The target is the EKC/KEOPS complex subunit cgi121 from Schizosaccharomyces pombe.

Target sequence: MILPLFPETQVHVFVYENVSNCAAIHEQLISQNPIYDYAFLDAATILYKKQVYSAIIRALEDRRDEQMKTKTIHSEVILSLSPKTEISSAFRQFSMTKKSKNIVVVKIDSKLTEEEEFERLDKLVEGNRVEFSDEELQKLIDFKVLKKNYKLDPSTLENPLASILSSIALRGYS

Starting nanobody, numbered sequentially along its chain: QVQLVESGGGLVQAGGSLRLSCAASGFTFKGFAMAWFRRAPGKEREFVATISWRGSSTFYTDSVKGRFTISRDHAKNTVSLQMNSLRPEDTAVYYCAAEPGYAIFNTASEYDYWGQGTRVTVSA

All structures and binding outcomes here are computed predictions, not laboratory measurements.

Q: Might Y102F and I104Y together make this nanobody a weaker binder?

A: Yes, it is predicted to be weaker, so the starting design remains the parent. In CDR3, Tyr102 lies against target Ser54, Ile57, Arg58 and Ala169 and hydrogen-bonds to target Glu61. Phenylalanine keeps the packing but lacks the hydroxyl for that bond. The larger Tyr104 adds contacts with target Ser54 and Leu165, while binder Trp53 loses target Ala169 and binder Ser56 loses its bond to Glu61. The lost hydrogen bonds may outweigh the gains, though neither change is tested alone.

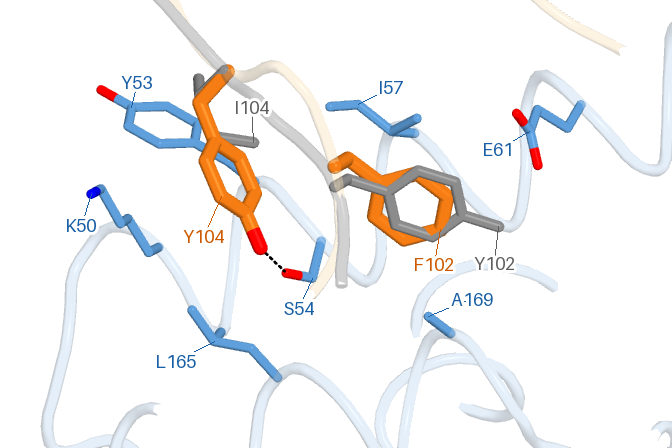
Y102F and I104Y near target Tyr53, Ser54, Ile57 and Glu61, with old side chains gray, new ones orange and target residues blue. These views use one predicted model apiece and draw its polar contacts as dashes; a bond that most other predictions lack is treated as absent in the text.

Q: Is binding gained or reduced with A35G and F105Y?

A: Probably reduced, by prediction, and the parent stays. Binder position 35 in CDR1 makes no lasting target contact either way. In CDR3, Phe105 rests on target Met1 and Tyr53, whereas the more polar tyrosine trades Tyr53 for Lys50. Losing that aromatic partner may cost more than new CDR1 contacts repay.

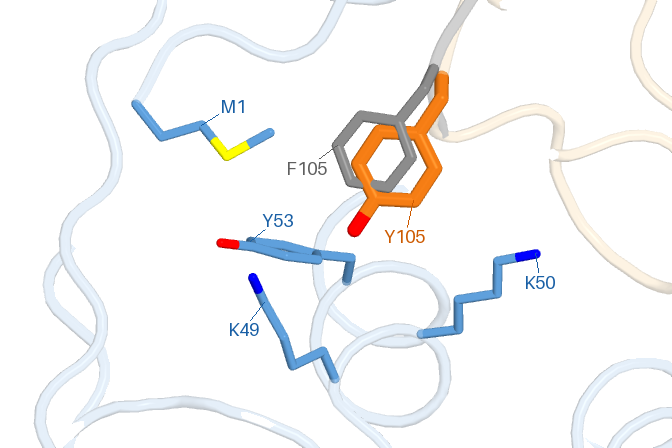
F105Y beside target Met1, Lys50 and Tyr53.

Q: Any binding penalty from F32Y and I104V?

A: None is predicted, and no bonus either, so neither is kept. Binder residue 32 in CDR1 has no stable partner before or after. The shorter Val104 holds target Lys50 and Tyr53 but no longer reaches Ile57, suggesting that this contact is dispensable.

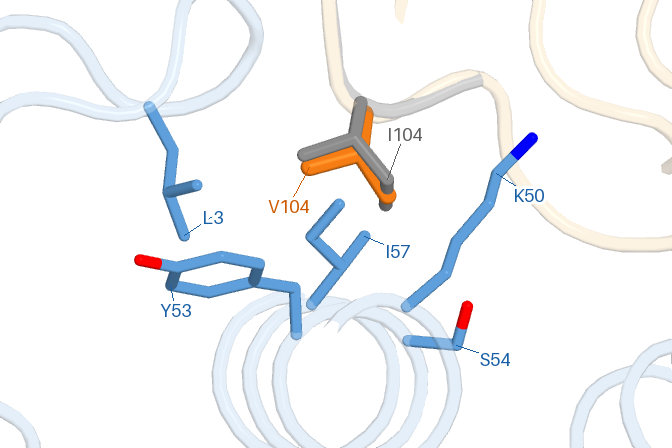
I104V near target Lys50, Tyr53 and Ile57.

Q: Would F27S disrupt binding to the target?

A: No, it enhances predicted binding, and this mutant becomes the parent. Neither phenylalanine nor serine at this CDR1 position engages the target. Elsewhere, binder Arg54 gains packing against target Glu61 and a hydrogen bond to Gln67. Removing a bulky ring may let the loops settle differently, but no direct contact explains the gain.

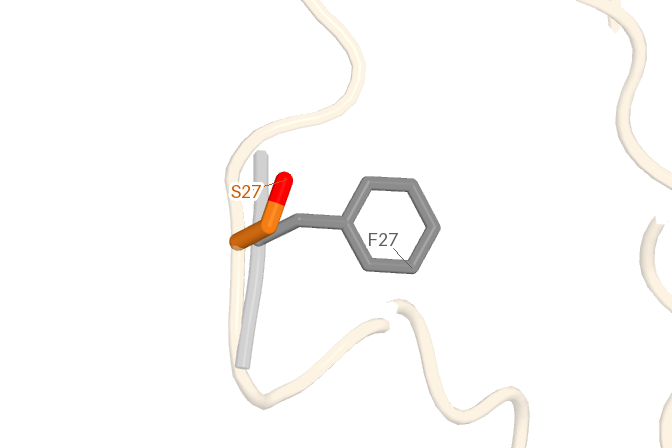
F27S, with no target residue close enough to draw.

Q: Is binding enhanced by the mutant carrying F32Y, S57A and S109D?

A: No, modelled binding is essentially unaltered, and the parent stands. In CDR2, Ser57 contacts target Leu5 and hydrogen-bonds to Glu61 and Arg64. Alanine, lacking the hydroxyl, only grazes them. Binder Ser56 also loses a bond to Arg64, while binder Phe59 picks up Leu5, perhaps compensating. Binder positions 32 and 109 make no lasting contact.

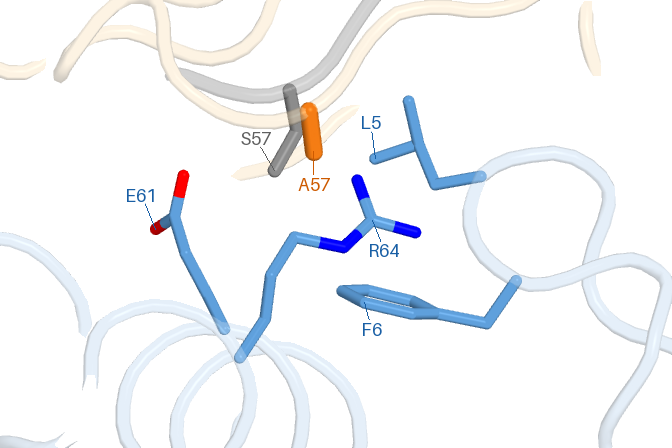
S57A near target Leu5, Phe6, Glu61 and Arg64.

Q: Do S56V and F59Y make a weaker binder?

A: Not weaker, just equivalent in the prediction, so both CDR2 changes are dropped. The Ser56 side chain hydrogen-bonds to target Glu61, Arg64 and Asp65. Valine cannot, though it leans on Glu61 and keeps the backbone bond to Arg64. Binder Tyr59 retains target Pro4 and adds Leu5. Extra packing seems to balance the lost polar bonds.

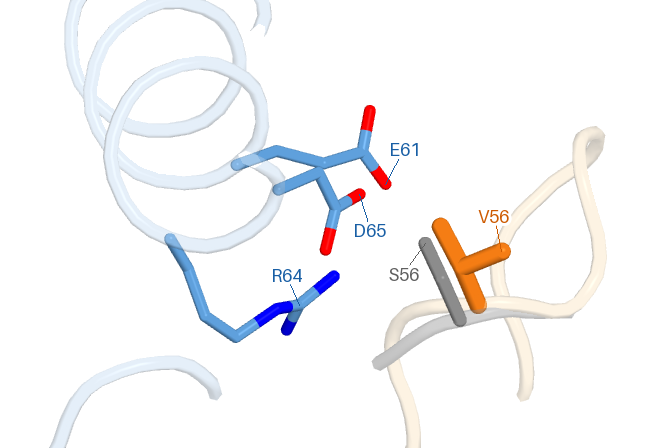
S56V beside target Glu61, Arg64 and Asp65.

Q: Is binding gained or reduced with S57A, E99T and S109D?

A: Gained, as computed, and all three pass into the new parent. Binder Ala57 gives up the serine's side-chain bonds but sits against target Glu61 and bonds to it through its backbone. In CDR3, E99T removes a salt bridge to target Lys50, neighbouring Pro100 gains target Leu165, and Asp109 has no stable partner. Binder Arg54 adds a bond to the Glu61 backbone.

The earlier neutral mutant also had S57A and S109D, with F32Y in place of E99T. That points toward E99T without isolating it. A salt bridge can return little once its charges have paid to shed water, which may apply here.

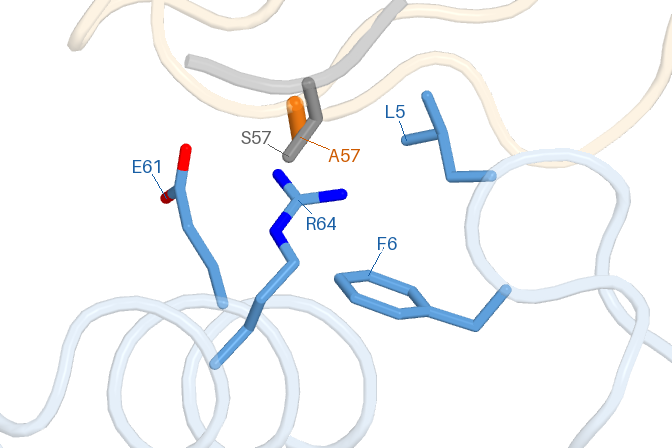
S57A among target Leu5, Phe6, Glu61 and Arg64.

Q: Any binding penalty from T58I and F105Y?

A: No penalty is expected, nor any bonus, and the parent is retained. Position 58 in CDR2 only skims target Leu5 and Arg64 with either side chain. Binder Tyr105 keeps target Met1 and Tyr53, so the ring appears to do the same job with or without a hydroxyl.

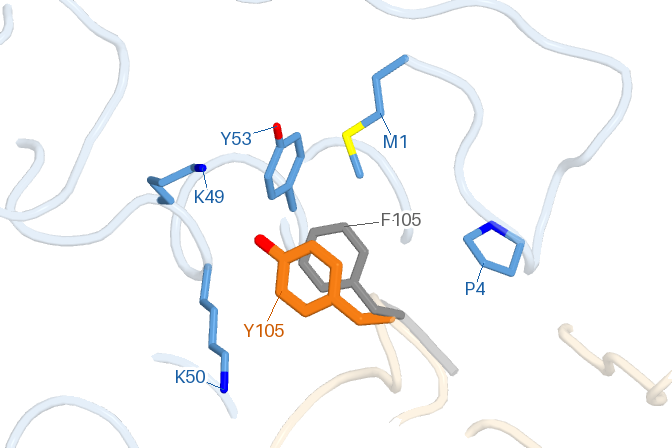
F105Y near target Met1, Pro4 and Tyr53.

Q: Would A35G and F105Y disrupt binding in the current parent?

A: No, computed binding looks undisturbed, and the pair is not adopted. Binder Gly35 stays off the target. This time Tyr105 reaches target Lys50 while keeping Met1 and Tyr53, and binder Glu110 forms a salt bridge to Lys50, although CDR2 loses backbone bonds. Retaining Tyr53 may be why the earlier probable penalty is absent.

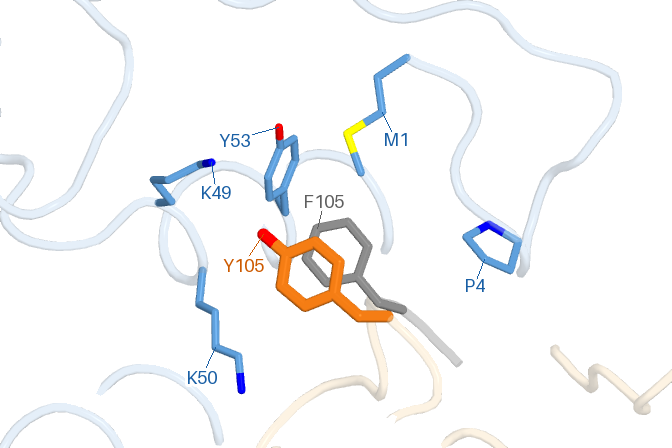
F105Y with target Met1, Lys50 and Tyr53.

Q: Is binding enhanced by combining F32Y with A35G?

A: Yes, slightly enhanced in the prediction, making this the parent. Binder Phe32 only brushes target Ser166, whereas the longer tyrosine settles against it. Binder Gly35 still has no partner, and target Leu5 passes from binder Phe59 to Tyr102. The Ser166 contact may help, but neither change is isolated, and both have appeared in mutants that gain nothing.

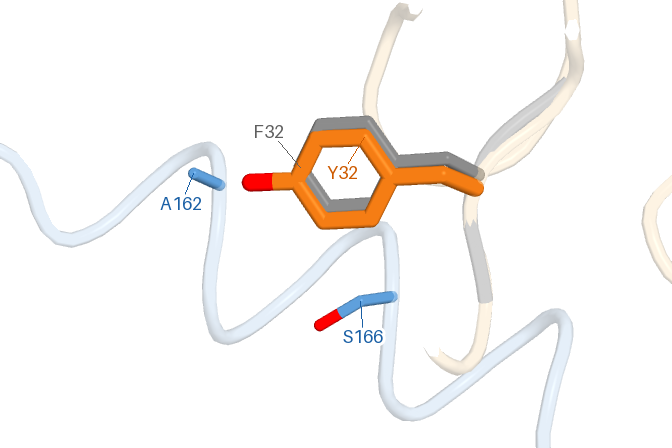
F32Y beside target Ala162 and Ser166.

Q: Might K30W and G101M weaken the binder?

A: Yes, it is modelled as weaker, and both are discarded. In CDR1, Trp30 contacts target Leu170 as lysine does. In CDR3, Gly101 lies lightly against a target helix, and methionine adds contacts with its Leu165, Ile168 and Ala169. However, binder Tyr32, Trp53 and Arg54 lose their packing with target Ser166, Leu170 and Glu61, respectively. Despite new contacts elsewhere, bulk at either site may displace well-seated neighbours.

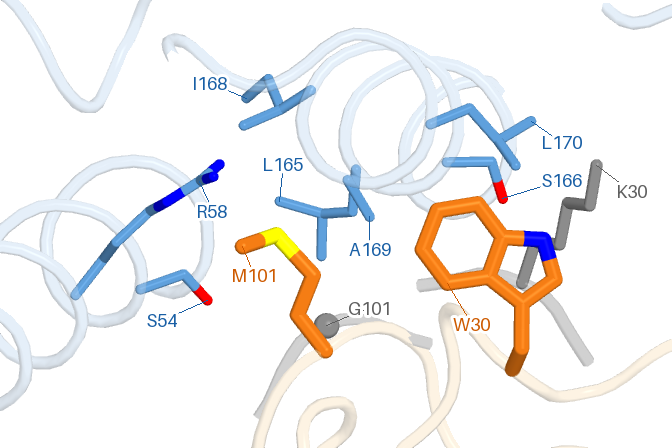
G101M and K30W near target Leu165, Ile168, Ala169 and Leu170.

Q: Is binding gained or reduced with S27R?

A: Neither; predicted binding is unchanged, and so is the parent. Like serine, arginine at binder position 27 finds no lasting target partner. Since both polar residues serve, the earlier gain may reflect removing phenylalanine more than adding serine.

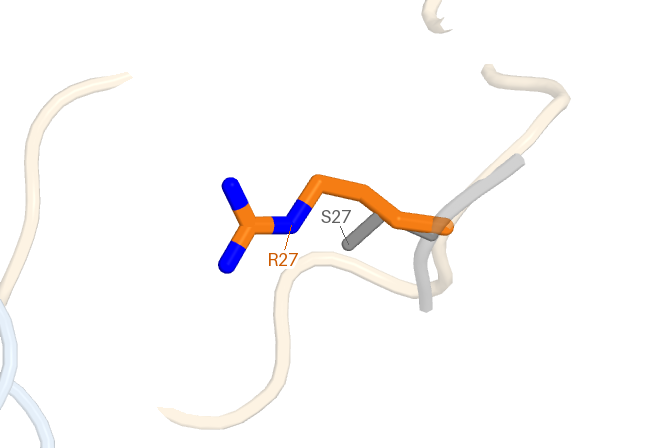
S27R, with no target residue near enough to show.

Q: Any binding penalty from S27R, F105Y and A108P?

A: None is computed, and no bonus, so none is carried forward. Binder positions 27 and 108 stay clear of the target. In this parent Phe105 rests only on target Tyr53, and tyrosine adds Met1 and Lys50, apparently to little effect.

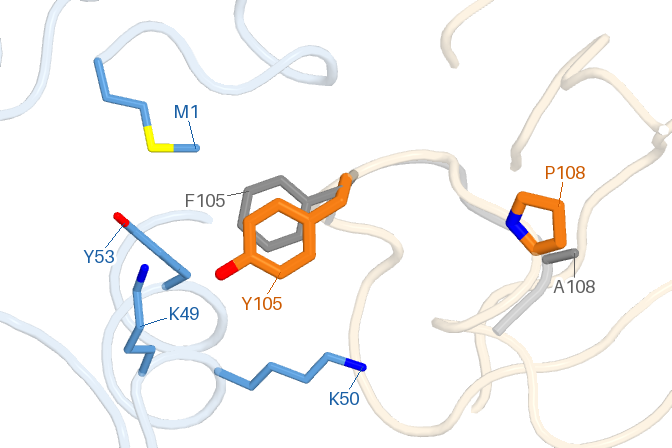
F105Y and A108P with target Met1, Lys50 and Tyr53.

Q: Would S27R, F105Y and N106S disrupt binding?

A: No, it looks undisturbed in the model, and the parent stays. In CDR3, Ser106 sits more firmly against target Pro4 than asparagine does, and Tyr105 adds target Met1. Binder Arg27 remains unengaged. Binder Tyr32 loses target Ser166 and binder Ala57 loses its bond to target Glu61, so small gains and losses may cancel.

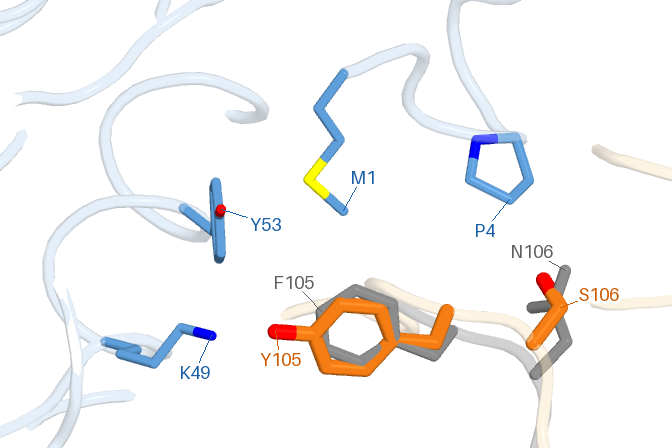
F105Y and N106S near target Met1, Pro4 and Tyr53.

Q: Is binding enhanced by the T58F mutant?

A: No, it is predicted to be essentially unaltered, and threonine stays. Binder Thr58 grazes target Leu5, and even phenylalanine only skims Leu5 and Arg64. This position seems poorly placed to bury a larger hydrophobic group.

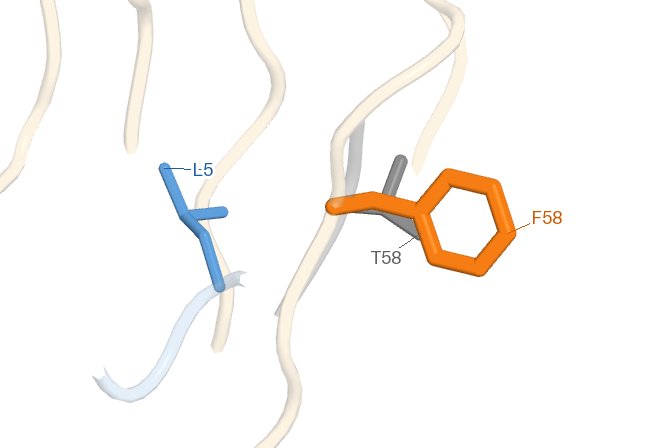
T58F beside target Leu5.

The best design carries F27S, F32Y, A35G, S57A, E99T and S109D. It is predicted to bind far better than the starting nanobody, with a confidently modelled interface.

Final sequence: QVQLVESGGGLVQAGGSLRLSCAASGSTFKGYAMGWFRRAPGKEREFVATISWRGSATFYTDSVKGRFTISRDHAKNTVSLQMNSLRPEDTAVYYCAATPGYAIFNTADEYDYWGQGTRVTVSA

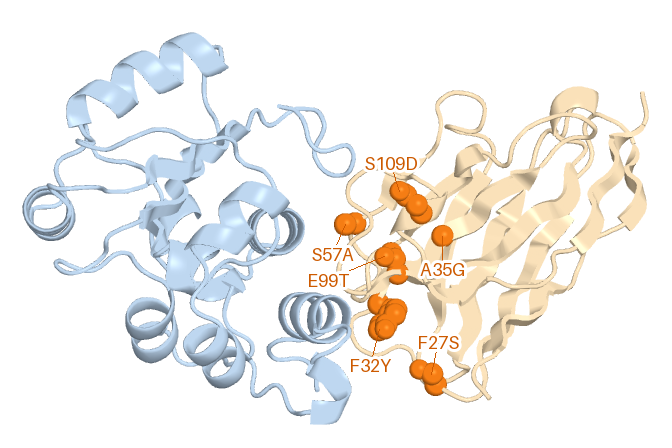
The whole final complex, with the target pale blue, the binder pale orange and side chains that differ from the start as orange spheres.

The predictions favor a binder that surrounds target Glu61 with hydrogen-bond donors: the hydroxyls of Ser52, Ser56 and Tyr102, and the backbone of Ala57. Valine is tolerated at position 56, at least alongside F59Y. Binder Arg54 supplies a long, positive side chain for target Asp62 and Asp65, and also bonds to Gln67 and Tyr173.

Around this polar centre, they favor nonpolar packing: binder Lys30 and Trp53 on target Leu170, Phe59 on target Pro4, Pro100 on target Ala162 and Leu165, and a branched aliphatic residue at 104 plus an aromatic ring at 105 on target Tyr53. A polar residue is preferred to phenylalanine at binder position 27, Tyr32 may help a little at target Ser166, and position 99 needs no acid.

The predictions argue against removing the binder's Tyr102 hydroxyl while enlarging 104, against adding bulk at 30 and 101 together, and probably against letting residue 105 leave target Tyr53. Larger side chains at 58 and extra contacts at 105 bring no predicted gain.